Biochemist: The target is the phosphatase-like domain-containing, beta-lactamase hydrolase-like protein from a Nitrospinota bacterium.

Target sequence: MEYFELAENLVFGRQPGRKDMQTLADQGIRTLVNVRMADEEEPELPPDAEREAAHELGMNFVHIPVNAANISDELSGEIHQKLSEARKDGPVYVH

Starting minibinder: MKEEERKELLKEFLEIEREFEPVLEKARKSKKKRVREKYGNLMNMIRIFKKLAEAGDVSPEEIKRFKRYFKKKGFSILREVKQ

Backbone model:
Amino acid sequence: MEYFELAENLVFGRQPGRKDMQTLADQGIRTLVNVRMADEEEPELPPDAEREAAHELGMNFVHIPVNAANISDELSGEIHQKLSEARKDGPVYVH
Amino acid sequence: MKEEERKELLKEFLEIEREFEPVLEKARKSKKKRVREKYGNLMNMIRIFKKLAEAGDVSPEEIKRFKRYFKKKGFSILREVKQ
């Protein structure tokens, strides 16, 4: 799976599909962070399905829906804090 | 020394982001879903990057890499909105 390394143990890439989930696990990803809105149309995987797939593959899953038009400093701080905690466990993939 | 370099690189990034504002605004309002999605993904990355940089959680080298990545994506979006 192609991704951009934003910082140590923190990478960013496109939304994973079902086959991509296994690839991410094989690449050593420890936590998936989904920042997409729950009402997104035609997702590769709905958030509930992604959570289930992640747990089945031994990865942690965090869903923090972000509306790009209305993101607050408080929400941005929460995202940063959760990413910092997850990065202590190993590589984090954000989409 | 690293903190001073990090702050200077962050200032340079913010100036580059400002130069792309008209292109990013067109991408936000684009009729093409693909262009709006590129905008949304890029803006989410920028927001995360800025928070990490403000907290001191990115090195000067990581700031330089993100700056190159941002410019590459910005020019890609520019080509999409001009067509």

All structures and outcomes here are computed predictions, with no binding measurements behind them.

In the starting design, binder E62 rests against target A7 and hydrogen-bonds to the backbone of target E8. How does E62Q change predicted affinity?

Structural biologist: Predicted affinity holds steady, so the start remains the running best. Q62 only grazes target L6, A7 and E8, suggesting that the glutamate's charge and hydrogen bond add little.

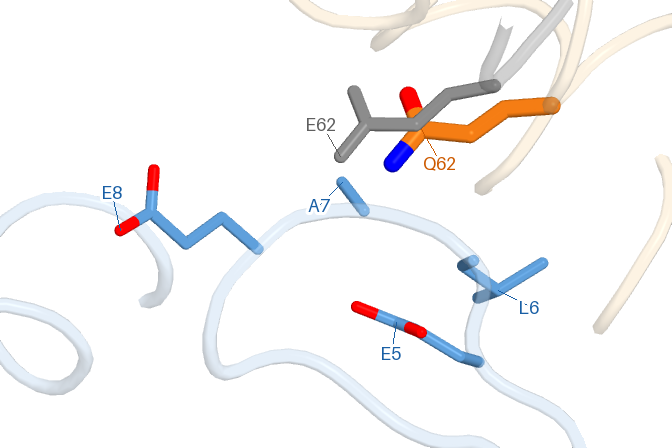
E62Q, with the old side chain in gray, the new one in orange, and target E5, L6, A7 and E8 in blue. Each close-up shows one of several predicted models, with close polar atoms joined by dashes; the description keeps to bonds found in a majority of the models.

Biochemist: Binder I48, in helix 2, contacts target L6 and L83. Is binding preserved, improved or reduced following I48V?

Structural biologist: Preserved, by prediction, and the mutation is not kept. Valine meets target F12 and V35 instead, so this hydrophobic surface seems to accommodate either branched side chain.

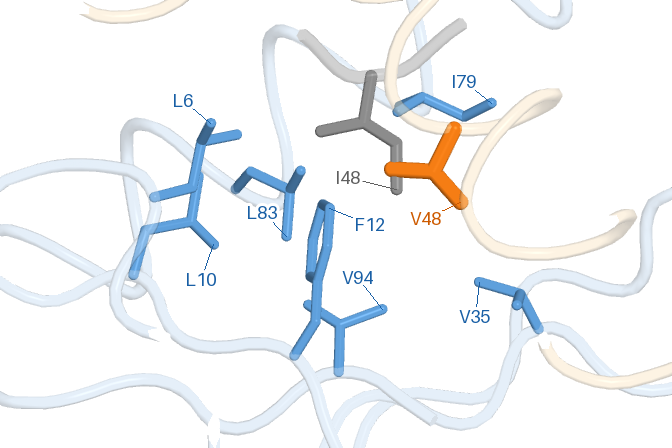
I48V among target L6, F12, V35 and L83.

Biochemist: Binder V58 sits in a loop, just brushing target L6 and A7. Would you estimate that V58I improves, impairs or maintains binding?

Structural biologist: It likely maintains predicted binding. Isoleucine settles against target L6, but the added contact apparently counts for little, and V58 stays.

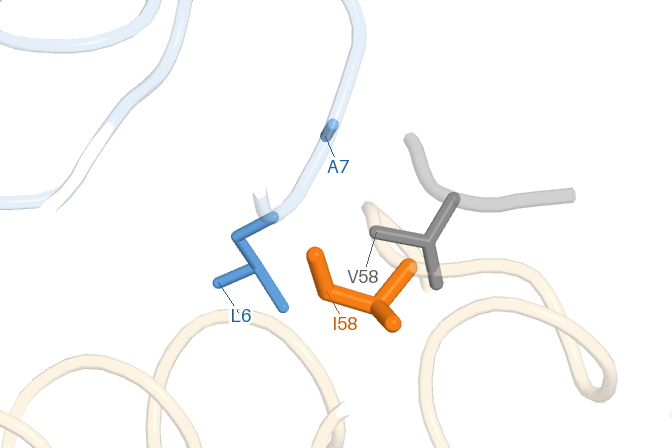
V58I beside target L6 and A7.

Biochemist: Binder K51, in helix 2, lies against target S76. What happens to predicted affinity with K51F?

Structural biologist: It stays about level, leaving the running best unchanged. The binder shifts, placing the ring against target V66 and I71, while binder F66 loses target L6. The gains and losses may cancel.

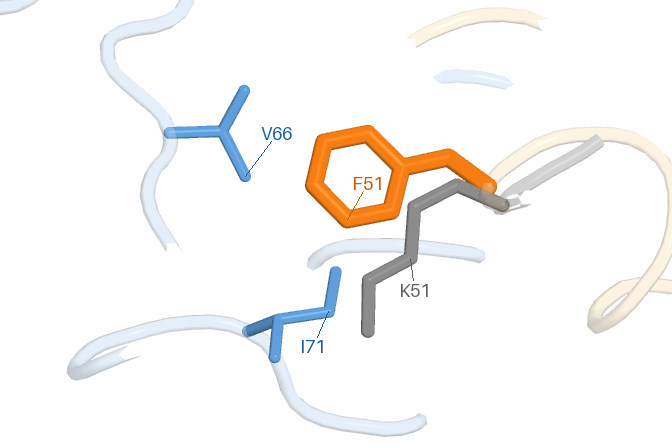
K51F near target V66 and I71, with the old binder overlaid on the new pose.

Biochemist: K51E reverses the charge of that same lysine beside target S76. Is binding preserved, improved or reduced?

Structural biologist: Predicted binding is preserved, and the start still stands. Glutamate also lies against target S76, which suggests that this contact does not depend on a positive charge.

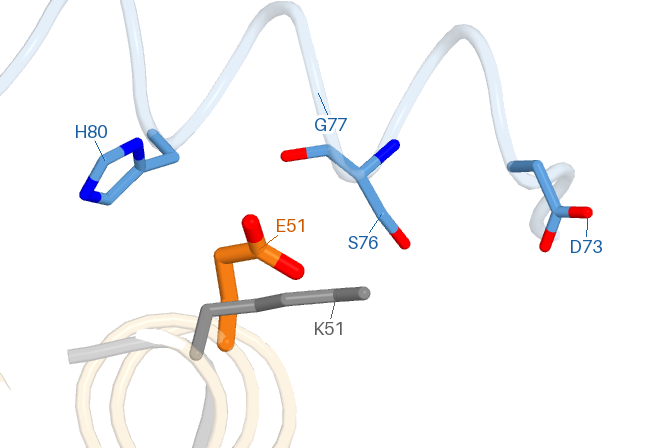
K51E with target D73, S76, G77 and H80.

Biochemist: E62H replaces the binder's helix 3 glutamate that touches target A7 and the E8 backbone. What is your estimate?

Structural biologist: It likely improves binding, according to the prediction, and becomes the running best. Histidine hydrogen-bonds to target E5 and lies along E5, L6 and A7. Elsewhere, binder D57 gains a salt bridge to target R87, and binder R65 loses its bond to the target E5 backbone. A flat, polar ring may suit this strand by covering it while also donating a hydrogen bond.

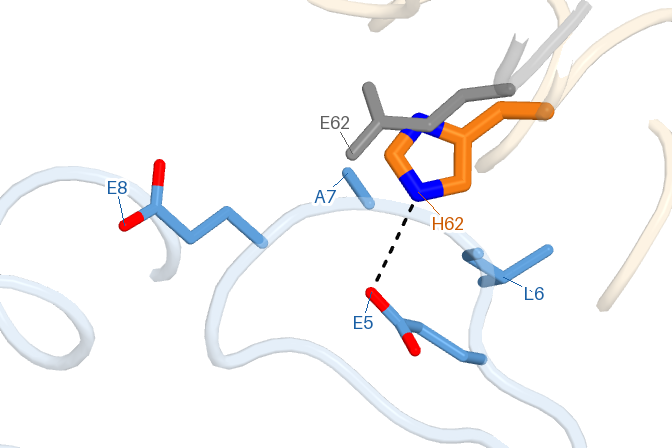
E62H alongside target E5, L6, A7 and E8.

Biochemist: Binder F66, also in helix 3, presses on target F4 and L6. How does predicted affinity respond to F66W?

Structural biologist: It falls, so F66 stays. Tryptophan keeps target L6 but loses F4, and polar contacts along binder helix 2 rearrange. The larger ring probably fits this spot less well.

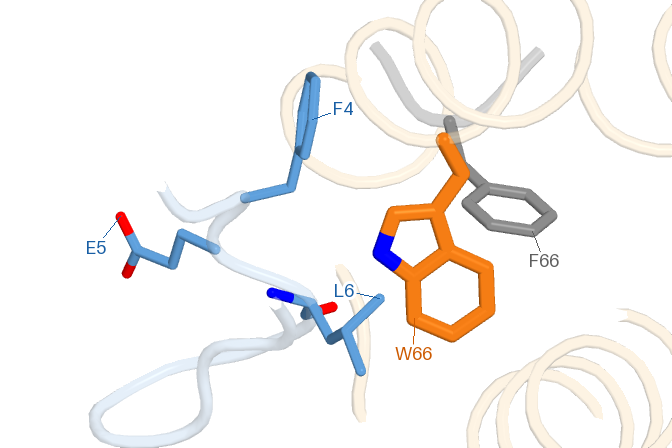
F66W next to target F4, E5 and L6.

Biochemist: In the running best, binder K51 touches target S76 and H80. Does K51N leave binding preserved, improved or reduced?

Structural biologist: Improved, in the prediction, so K51N joins E62H. Asparagine keeps the contact with target H80 and hydrogen-bonds to the backbone of S76. Its short amide may be well placed for a bond that lysine, glutamate and phenylalanine do not make.

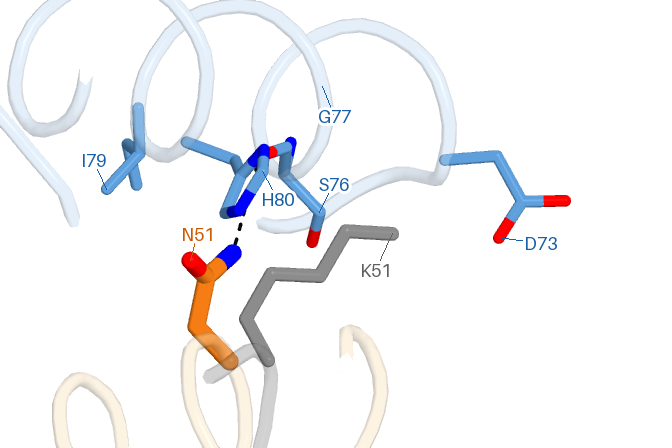
K51N with target S76, I79 and H80.

Biochemist: Binder M45, in helix 2, contacts target F4, L6 and F12, while binder R65, in helix 3, skims F4. Would M45Q with R65Y improve, impair or maintain binding?

Structural biologist: The pair is predicted to impair it severely, and neither is kept. Q45 retains only target F12, and Y65 scarcely reaches target E5. Putting a polar amide on a hydrophobic patch is a plausible cause, but the two mutations cannot be separated here.

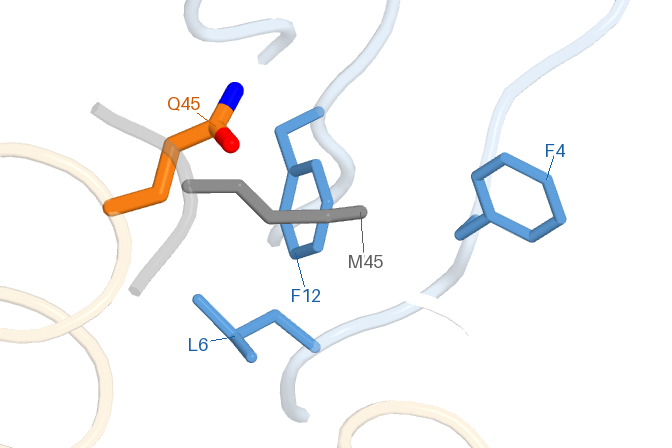
M45Q facing target F4, L6 and F12.

Biochemist: Binder K33, in helix 2, forms a salt bridge with target E42, and binder Y69, in helix 3, leans on target F4. What do K33Q and Y69K together do to predicted affinity?

Structural biologist: It holds steady, and the running best stays. Q33 loses the bridge, but the binder's R36 forms one with target E41, perhaps compensating. K69 still contacts target F4, presumably through its hydrocarbon stem.

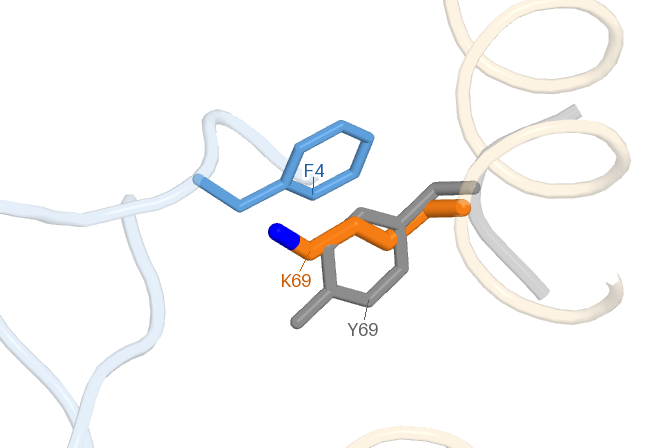
Y69K beside target F4.

Biochemist: Binder N41, in helix 2, hydrogen-bonds to the target's R36, and binder R65 still skims target F4. Is binding preserved, improved or reduced following N41R with R65A?

Structural biologist: Predicted binding is improved, and both enter the running best. R41 forms a salt bridge with target E40, though it also sits near the positive charge of target R36. A65 tucks against target F4. Either the new charge pair or the closer nonpolar fit could help, and neither mutation is tried alone.

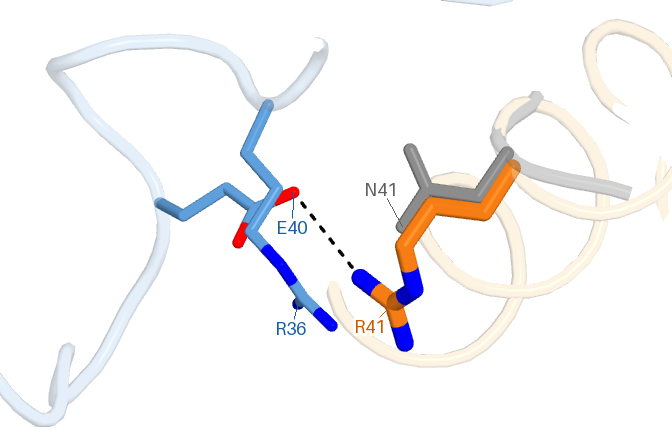
N41R near target R36 and E40, with the old binder overlaid on the new pose.

Biochemist: Binder F49, in helix 2, has no consistent target contact in this running best. What is your estimate for F49A?

Structural biologist: It likely impairs predicted binding by a large margin, so F49 stays. Alanine does contact target L6, but binder M45 loses L6, binder L52 loses target L10, and the bridge from binder R41 disappears. Direct contacts at position 49 do not explain the drop. The ring may hold neighboring binder side chains in place.

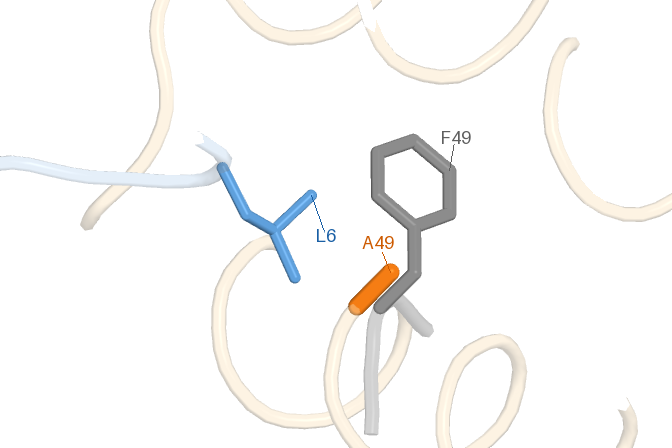
F49A near target L6.

Biochemist: Binder H62 hydrogen-bonds to target E5 and covers E5 through A7. How does H62M change predicted affinity?

Structural biologist: It falls sharply, and histidine is retained. The prediction cannot place this binder reliably, so there are no new contacts to interpret. Losing the ring and its hydrogen bond is only a possible explanation.

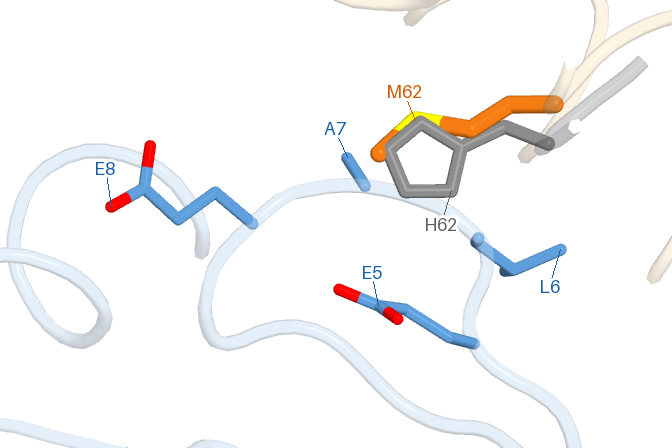
H62M with target E5, L6, A7 and E8.

Biochemist: Binder R47, in helix 2, lies across target I71, S72 and S76, bonds to the S72 backbone and forms a salt bridge with target D73. Binder K72, in helix 3, makes no lasting target contact. Is binding preserved, improved or reduced by R47L with K72R?

Structural biologist: Greatly reduced, by prediction, and both are dropped. The binder shifts, L47 merely grazes target F12, and R72 still finds no steady partner. Leucine cannot replace arginine's polar interactions, which makes R47L the likelier cause, although this design does not isolate it.

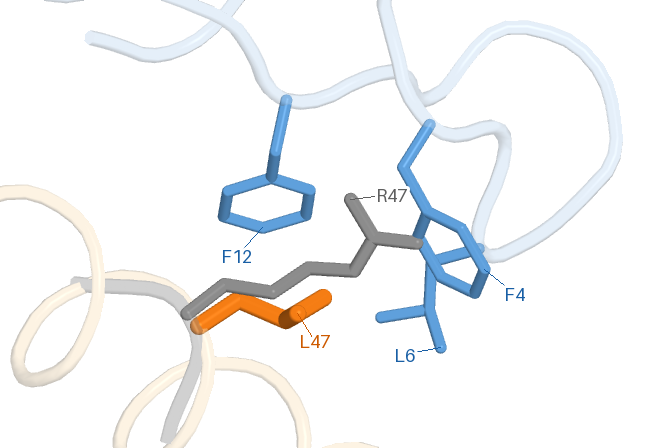
R47L with target F4, L6 and F12, the old binder overlaid on the new pose.

Biochemist: Binder L52, in helix 2, nestles against target A7 and L10. Would L52I improve, impair or maintain binding?

Structural biologist: It is expected to impair binding greatly, so leucine stays. Isoleucine makes only glancing contact with target A7, L10, H80 and R87, and binder N51 loses its bond to the target backbone. The two residues are the same size, so branching closer to the helix probably spoils the fit.

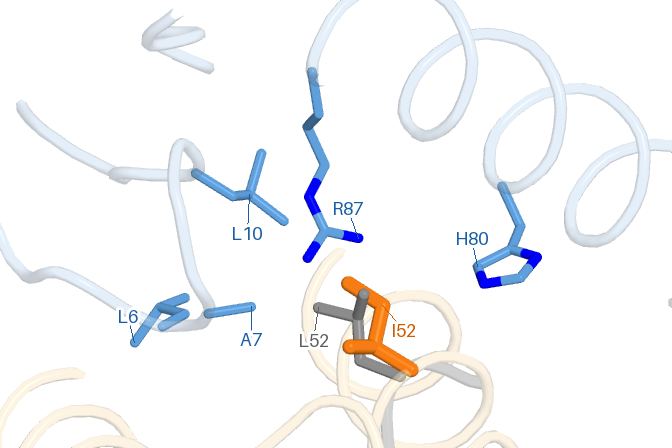
L52I among target A7, L10, H80 and R87.

Biochemist: Binder F66 still rests on target F4 and L6. What does F66V do to predicted affinity?

Structural biologist: It falls, and the mutation is set aside. Valine hardly reaches either residue. Since the larger tryptophan also does worse, this site seems to favor phenylalanine's size and shape.

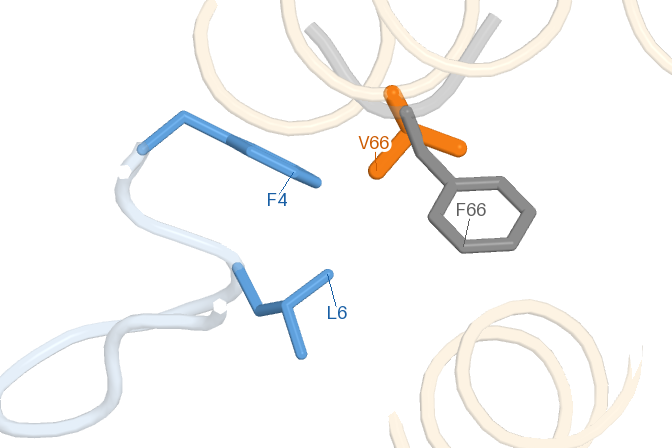
F66V opposite target F4 and L6.

Biochemist: Binder M43, in helix 2, lightly brushes target I71. Is binding preserved, improved or reduced following M43F?

Structural biologist: Reduced, in the prediction, so M43 remains. The ring contacts target N67, A68 and I71, but binder R47 loses its packing against target I71, S72 and S76. The new contacts may come at the expense of more useful ones.

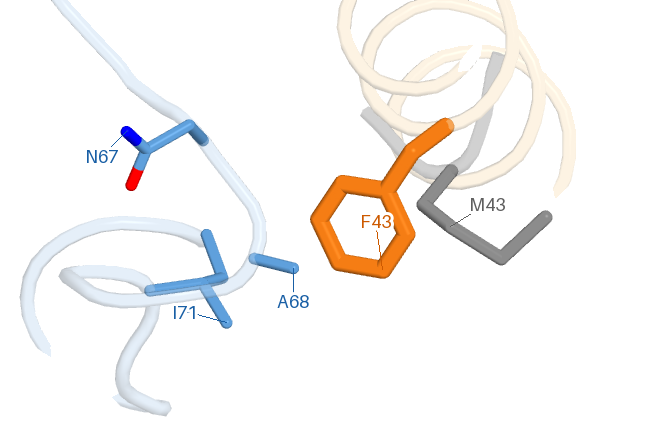
M43F beside target N67, A68 and I71.

Biochemist: Which design is best overall?

Structural biologist: The one carrying N41R, K51N, E62H and R65A. It is predicted to bind far better than the start, and its interface is modelled with confidence.

Final sequence: MKEEERKELLKEFLEIEREFEPVLEKARKSKKKRVREKYGRLMNMIRIFKNLAEAGDVSPEHIKAFKRYFKKKGFSILREVKQ

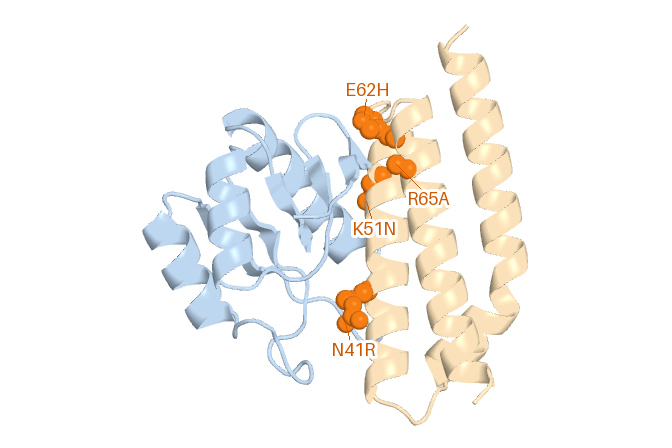
The final complex, with the target in pale blue, the binder in pale orange, and side chains that differ from the start as orange spheres.

Biochemist: What does this target want from a binder?

Structural biologist: The predictions favor a closely fitted hydrophobic center. Binder M45, L52, A65, F66 and Y69 cover the target strand residues F4, L6, A7, L10 and F12. Leucine is preferred at 52 and phenylalanine at 66, and binder F49 appears to support this patch without steady contact of its own.

Around that center, they favor polar side chains with specific partners: histidine at binder position 62 for target E5, asparagine at 51 for the target S76 backbone, and arginines at 47 and 41 for target D73 and E40. The evidence at binder positions 41, 45, 47 and 65 comes from paired mutations, so it is less certain. Positions 33, 48, 58 and 69 tolerate the substitutions tried.

The predictions argue against shrinking binder F49, changing the size of F66, altering the branching of L52, replacing H62 with methionine or placing a bulky ring at 43. More tentatively, they also disfavor making 45 polar or 47 nonpolar.